# Reading a minibinder interface on a Ycf48/Hcf136-like protein

A lone aspartate supplies the only acidic side chain in a binding site made largely of beta strands and rich in leucine, methionine and glutamine. It belongs to our target, a photosynthesis system II assembly factor Ycf48/Hcf136-like domain-containing protein from Bacteroidota.

Target sequence: MAQMIQYGGELIRIGIKKGSKSLEYSKDGGRNWYTRFSGSSTVGDFVDLLDQGNEILAVSTKGVCYSKDEGRNWQRRFQFTSSTGEFQMLQSHGNELLAQSSKGLFYSRDEGRNWHRRL

The binder is a 94-residue minibinder that meets this site with its first and fourth helices.

Starting design: SRARRERVIEELAREAAEFTVVASDLPGSPEARRRALRAVRRVFREALRALPTRSEEEVEAEVARRLGRYGVSPIYAIFGFRVAFRWTRQALLV

The two are predicted to dock like this:
């Protein structure tokens, strides 16, 4: 199932038509979908999306990425290492972000800039 | 609709349970792992169904308690469930 968030007056999802390097948006409750972001080497493939209010966070095959303009432009905030592995899920928990990979559970207290192993 | 909600719950409970069991790195035979996976799926599914009438805090505590017998730590149990809950809410936006 493709990951999707509600953000402003739109739905934003990991792309299906052009694949997971892209994001698509809908202004009509998911009836019609249009390209929001075509992809870049900075992001790679999207894996998860998380609405943070002032930004959208994503987990990708490259790292943790963010957009401050409703998913139109993306920057990488953290690049995965062999120690972290590739994150597969992302969740807010209190004042932390939690992410999970095959290497374990990780947390960040600075909006995904630095990550530490919790388990 | 109610039928769609049930399909979403079933699918997303399964996906979140698979990640949770993998991350927990449970010991034992392949059969023991499959048994744990079925249990995590069931617990997540039931918890997702309960949320309209129960608080998130109560449901999360119950999830952590029930999954402990299968070797899933409370933090993995709660993390996996919260992801399933978020995915379910997002999927039901359409």

All structures and binding effects described here are computed, and none is measured. Each candidate is compared with the template, meaning the best design so far, and every mutation is in the binder.

## Candidate 1: L93->A

Problem: Assume L93->A is introduced. Is binding to the target predicted to drop?

Solution: Yes, it is predicted to drop. Binder L93, at the end of helix 4, rests against target Q6 and L11. Alanine keeps only a methyl group, probably too little to cover that patch, and the variant cannot be placed on the target with confidence. The template keeps leucine.

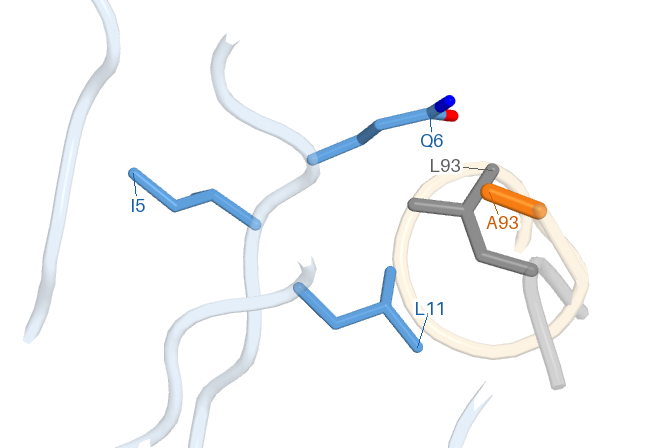
L93->A beside target I5, Q6 and L11, with the old side chain gray, the new one orange and target residues blue. Each close-up shows one of several predicted models, with close polar atoms joined by dashes; the text follows the consensus of the predictions, so the two can differ.

## Candidate 2: L93->V

Problem: Could you tell me whether L93->V is expected to make this a weaker binder?

Solution: Yes, weaker binding is expected. Leucine's contacts with target Q6 and L11 give way to an uncertain binding arrangement. Valine is nonpolar too, but it is shorter and less comfortable in a helix, so reach or helix stability may matter here. The template is unchanged.

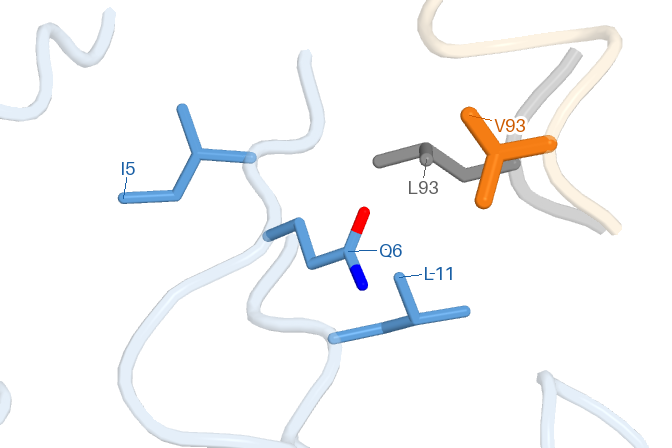
L93->V with target I5, Q6 and L11.

## Candidate 3: R82->Q

Problem: Answer with up, down or flat: how does R82->Q affect predicted binding?

Solution: Up. Binder R82, on helix 4, hydrogen-bonds to target H93. Glutamine preserves that bond and also lies against target Q91, while binder E11 loses touch with target M1. A side chain without arginine's broad guanidinium tip may settle more easily here. R82->Q enters the template.

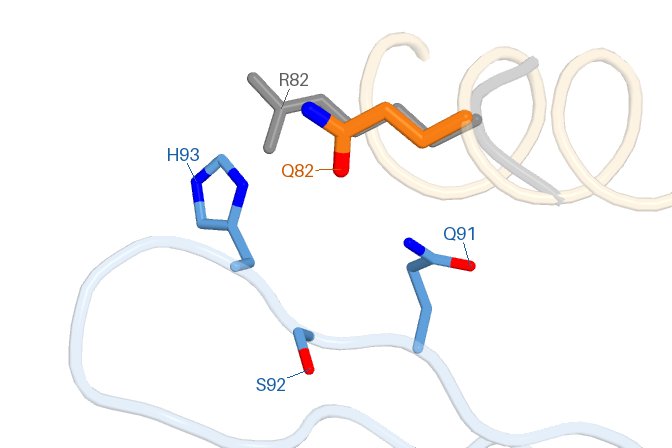
R82->Q with target Q91, S92 and H93.

## Candidate 4: L12->V

Problem: Tell me whether the L12->V variant gains or loses predicted affinity.

Solution: It gains predicted affinity. On binder helix 1, leucine and valine both touch target M1. Binder E11 regains its contact with that methionine, while binder F19 and W87 part from target Q88 and M89, respectively. These shifts do not clearly explain the gain. L12->V is carried forward alongside R82->Q.

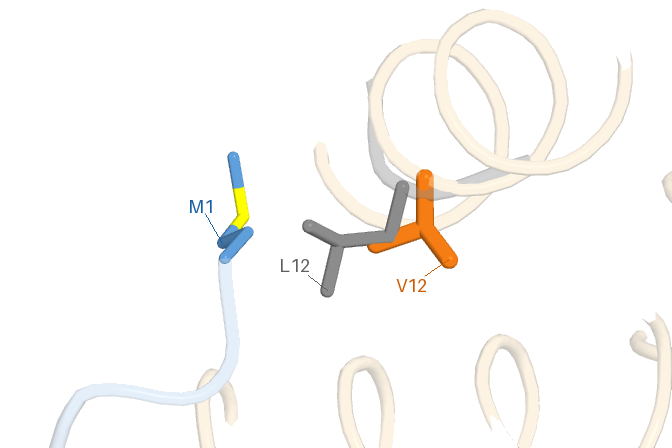
L12->V beside target M1.

## Candidate 5: Y76->W

Problem: Suppose Y76->W is introduced. Is binding predicted to drop?

Solution: Yes, a drop is predicted. Binder Y76, on helix 4, leans on target L105 and L119. Tryptophan keeps these neighbours and adds target Q100 and G104, but the backbone hydrogen bond from binder F19 to target Q100 disappears. The larger ring may crowd its surroundings, a reminder that extra contact need not mean a better fit. Tyrosine stays.

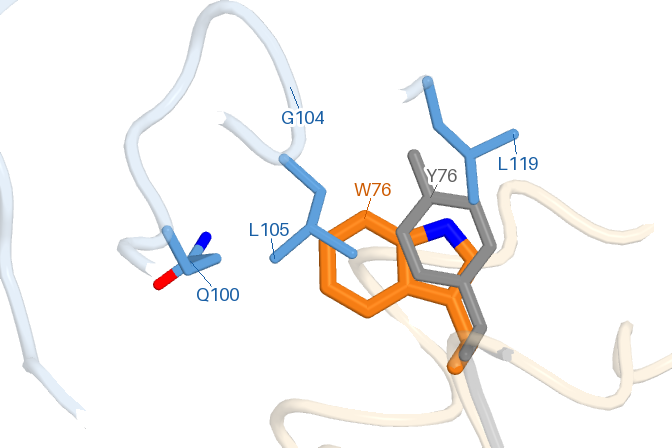
Y76->W with target Q100, G104, L105 and L119.

## Candidate 6: V94->Q

Problem: I wonder whether V94->Q makes this a weaker binder in the predictions.

Solution: Yes, it is predicted to be weaker. V94, the binder's last residue, sits just beyond helix 4 against target M4. Glutamine leaves that methionine for target G30 and hydrogen-bonds to its backbone, while binder F19 regains target Q88. The new bond apparently does not repay the loss of a nonpolar side chain. Valine stays.

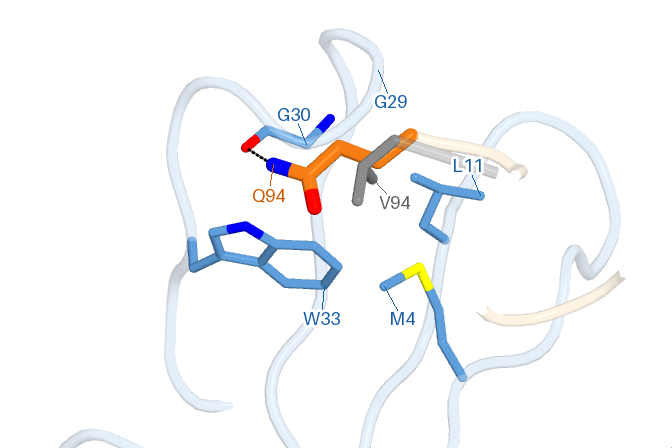
V94->Q with target M4, L11, G29, G30 and W33.

## Candidate 7: L93->A

Problem: Up, down or flat: how does L93->A affect predicted binding in the present template?

Solution: Down, and sharply. Binder L93 now nestles among target M4, I5, Q6 and L11, and with alanine no reliable bound structure emerges. The mutations adopted at binder positions 12 and 82 evidently cannot compensate for trimming this side chain. The template stands.

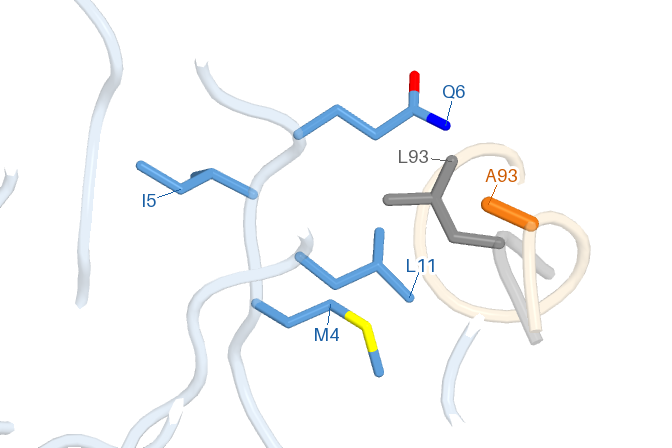
L93->A with target M4, I5, Q6 and L11.

## Candidate 8: R86->E

Problem: Tell me whether R86->E gains or loses computed affinity for the target.

Solution: It loses a great deal of computed affinity. Binder R86, on helix 4, forms a salt bridge with target D48, the site's aspartate. It also hydrogen-bonds to target Q91 and the backbone of target L49 and L90, and touches target L50. The glutamate variant has no trustworthy placement, plausibly because its negative charge repels the aspartate and it cannot donate those hydrogen bonds. Arginine stays.

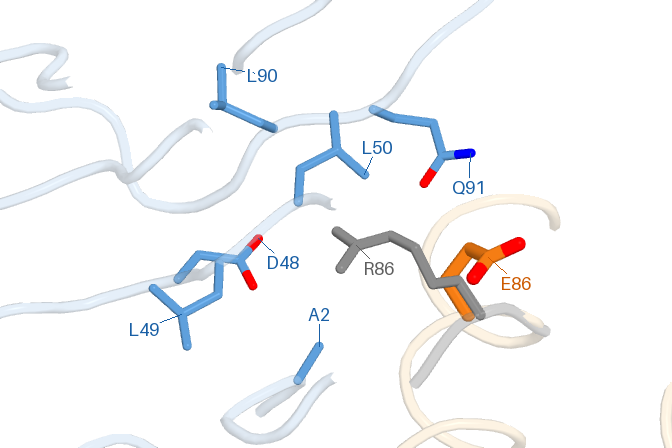
R86->E laid onto the template's pose, with target D48, L49, L50, L90 and Q91.

## Candidate 9: L93->N

Problem: Assume L93->N is introduced. Is binding predicted to fall?

Solution: Yes, it is predicted to fall steeply. Where leucine fits against target M4, I5, Q6 and L11, asparagine leaves the whole binding geometry in doubt. It branches much as leucine does, but its polar amide is probably costly to take out of water and press against this mostly nonpolar patch. The mutation is dropped.

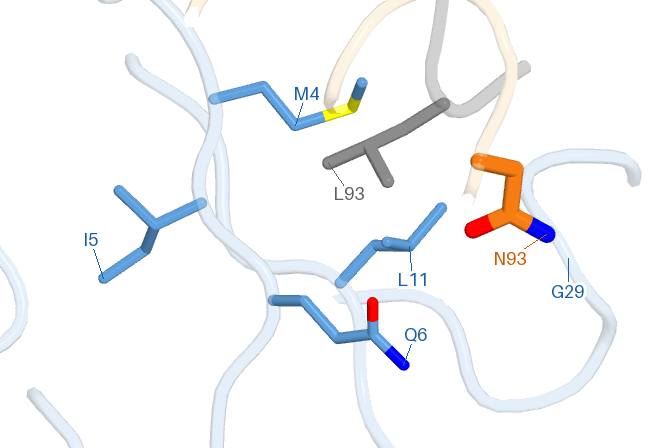
L93->N with target M4, I5, Q6, L11 and G29.

## Candidate 10: Q82->K

Problem: Might you tell me whether Q82->K is expected to weaken binding?

Solution: Binding is in fact expected to strengthen. Lysine gives up glutamine's hydrogen bond to target H93 and lies along both target Q91 and H93, perhaps helped by its slender, flexible chain.

The effects spread. Binder I75 reaches target L98, binder Y76 hydrogen-bonds to target Q100, binder F19 trades its backbone bond to that glutamine for simple packing, and binder F79 leaves target A99. The gain therefore cannot be assigned to one contact. K82 replaces Q82 in the template.

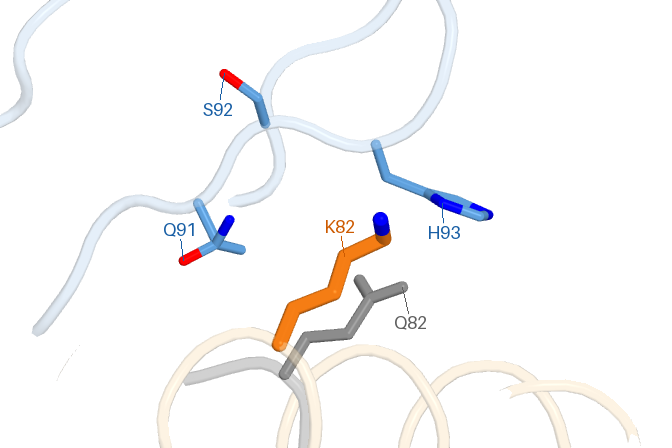
Q82->K with target Q91, S92 and H93.

## Candidate 11: F19->W

Problem: Answer with up, down or flat: what does F19->W do to predicted binding?

Solution: Roughly flat. Either ring, projecting from binder helix 1, meets target M89 and Q100. Binder K82 gains a hydrogen bond to the backbone of target S92, while binder E15, V83 and R86 lose contact with target M1, Q91 and L50, respectively. The added bulk seems tolerated but unrewarded, and phenylalanine stays.

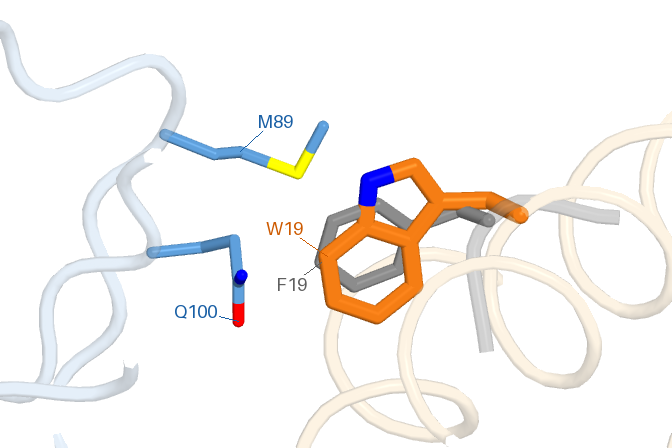
F19->W with target M89 and Q100.

## Candidate 12: V94->Q

Problem: With K82 now in the binder, does V94->Q gain or lose predicted affinity?

Solution: It loses predicted affinity. This time glutamine remains against target M4, as valine does, though binder V83 separates from target Q91. Glutamine thus falls behind whether it stays on the methionine or moves away, which suggests that its polarity is the difficulty. The template keeps valine.

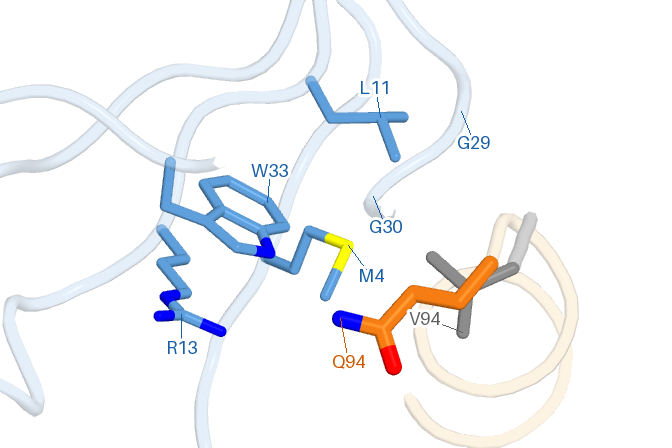
V94->Q with target M4, L11, R13, G29, G30 and W33.

## Candidate 13: Y76->F

Problem: Suppose Y76->F is made. Is binding predicted to drop?

Solution: No, it is predicted to stay about level. Without the hydroxyl, the ring no longer bonds to or touches target Q100, but it still covers target L105 and L119. Binder F19 recovers its backbone bond to target Q100, and binder F79 returns to target A99. The hydroxyl appears dispensable, and the template stays as it is.

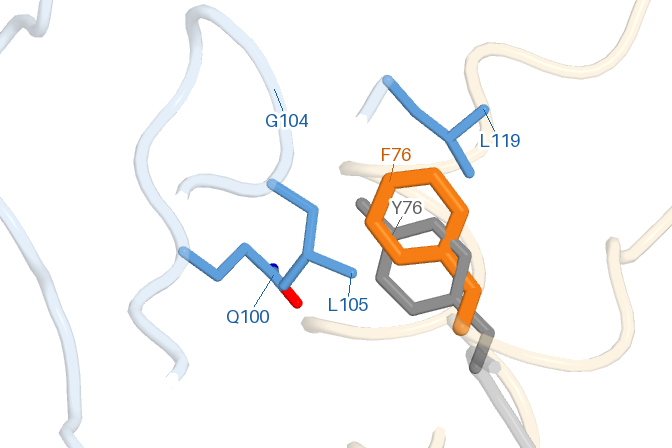
Y76->F with target Q100, G104, L105 and L119.

## Candidate 14: L93->K

Problem: Could you say whether L93->K makes a weaker binder, as modelled?

Solution: Yes, the modelled binding is far weaker. Leucine touches target Q6 and L11, whereas lysine stays against Q6, hydrogen-bonds to it and abandons L11. Binder R86 also slips off target L50. A charged tip seems a poor exchange for nonpolar packing here, even when it finds a partner. Leucine is retained.

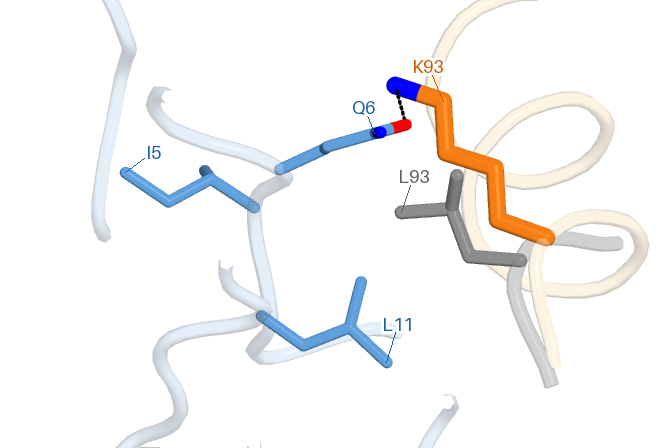
L93->K with target I5, Q6 and L11.

## Candidate 15: F79->Y

Problem: Up, down or flat: where does F79->Y send predicted binding?

Solution: Down, by a wide margin. Binder F79, on helix 4, is surrounded by target M89, Q91, L98, Q100 and L105. Tyrosine retains only the leucines from that set and picks up target H93. Other contacts rearrange too, with binder F19 and Y76 losing interactions with target Q100, and binder I75 leaving target L98. The pocket probably cannot accommodate the hydroxyl without displacing the ring. Phenylalanine stays.

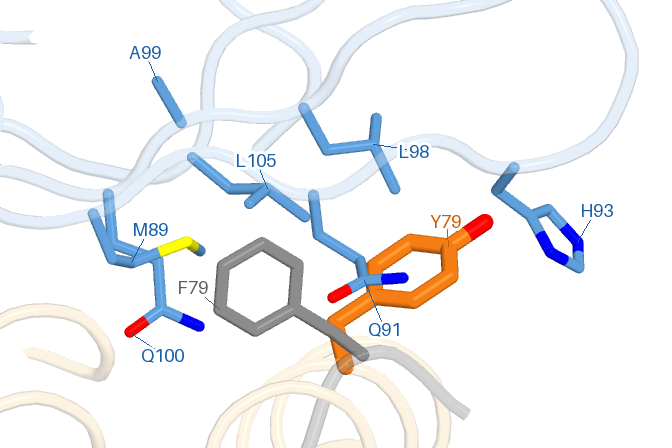
F79->Y with target M89, Q91, H93, L98, A99, Q100 and L105.

## Candidate 16: V94->L

Problem: Tell me whether the V94->L variant gains or loses predicted affinity.

Solution: Neither, as predicted affinity is essentially unchanged. Leucine takes over valine's contact with target M4, consistent with a position that accepts either nonpolar residue. Binder R86 loses its contacts with target L50 and Q91, and binder L93 leaves target L11, though it is unclear why these losses cost so little. The template keeps valine.

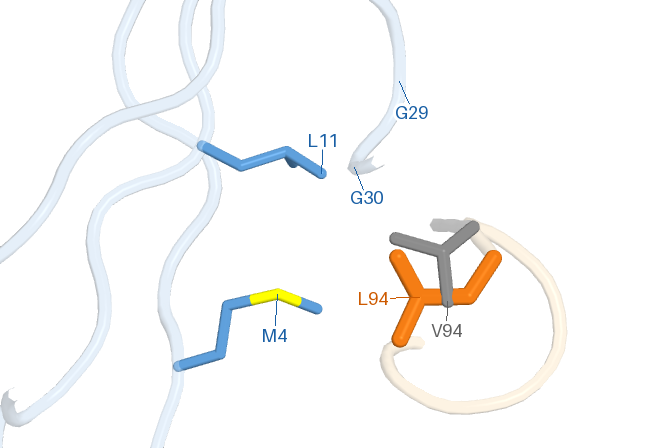
V94->L with target M4, L11, G29 and G30.

## Candidate 17: R86->Q

Problem: Assume R86->Q is introduced. Is binding predicted to drop?

Solution: Yes, a large drop is predicted. Arginine ties together target D48, L49, L50, L90 and Q91, while the glutamine variant yields no dependable complex. Glutamine can donate hydrogen bonds, but it is shorter and uncharged. Read with R86->E, this suggests that avoiding repulsion is not enough, and that the site needs arginine's charge, its reach or both. The template is unchanged.

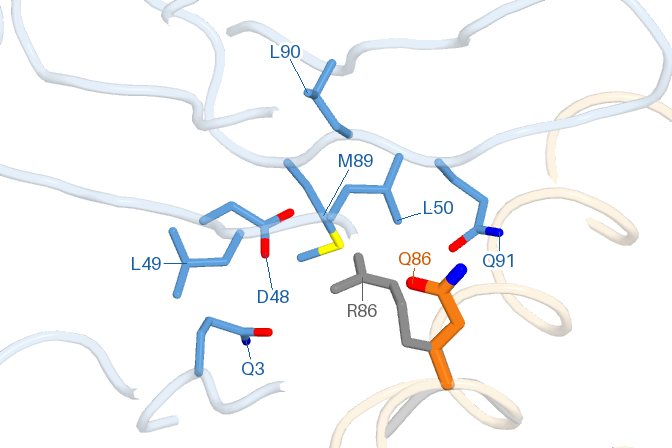
R86->Q laid onto the template's pose, with target D48, L49, L50, L90 and Q91.

## Candidate 18: Y76->L

Problem: I wonder whether Y76->L is predicted to make this a weaker binder.

Solution: It is predicted to be stronger, in fact. Leucine keeps tyrosine's contacts with target L105 and L119 and lets go of target Q100. Binder F19 regains its backbone bond to that glutamine, binder F79 meets target A99, and binder L93 reaches target M4. The same F19 and F79 changes accompany Y76->F without benefit, so they are unlikely to be the whole explanation. A compact aliphatic side chain may simply fit the target's leucines better than a ring. Y76->L joins the template.

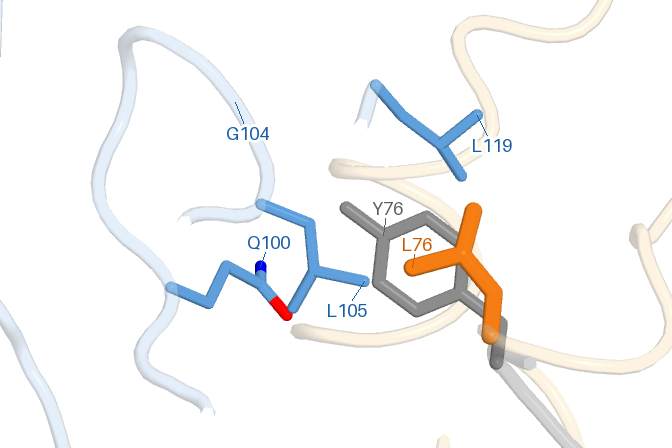
Y76->L with target Q100, G104, L105 and L119.

## The resulting design

The best design overall carries L12->V + Y76->L + R82->K relative to the start. It is predicted to bind far better than the starting design, and its interface is modelled with confidence.

Final sequence: SRARRERVIEEVAREAAEFTVVASDLPGSPEARRRALRAVRRVFREALRALPTRSEEEVEAEVARRLGRYGVSPILAIFGFKVAFRWTRQALLV

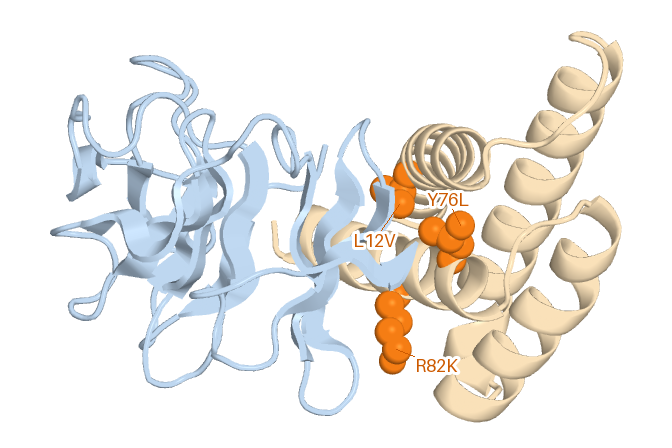
The whole final complex, with the target pale blue, the binder pale orange and the side chains of L12->V + Y76->L + R82->K as orange spheres.

## What this target wants

The predictions favor an interface carried by binder positions 79, 86 and 93, spaced along one face of helix 4. They call for phenylalanine at 79, in the pocket around target M89, L98 and L105. At 86 they favor arginine, pairing with target D48 and bonding to the nearby backbone. At 93 they favor leucine, spanning target Q6 and L11.

Around these anchors, the predictions prefer leucine at binder position 76, lysine at 82 and valine at 12. Position 94 accepts valine or leucine against target M4, and position 19 accepts phenylalanine or tryptophan.

They argue against a hydroxyl on the ring at binder position 79, glutamate or glutamine at 86, and a shorter, polar or charged side chain at 93. Tryptophan at 76 and glutamine at 94 are also disfavored. On this target, a new hydrogen bond is not predicted to pay when it comes at the expense of well-fitted nonpolar packing.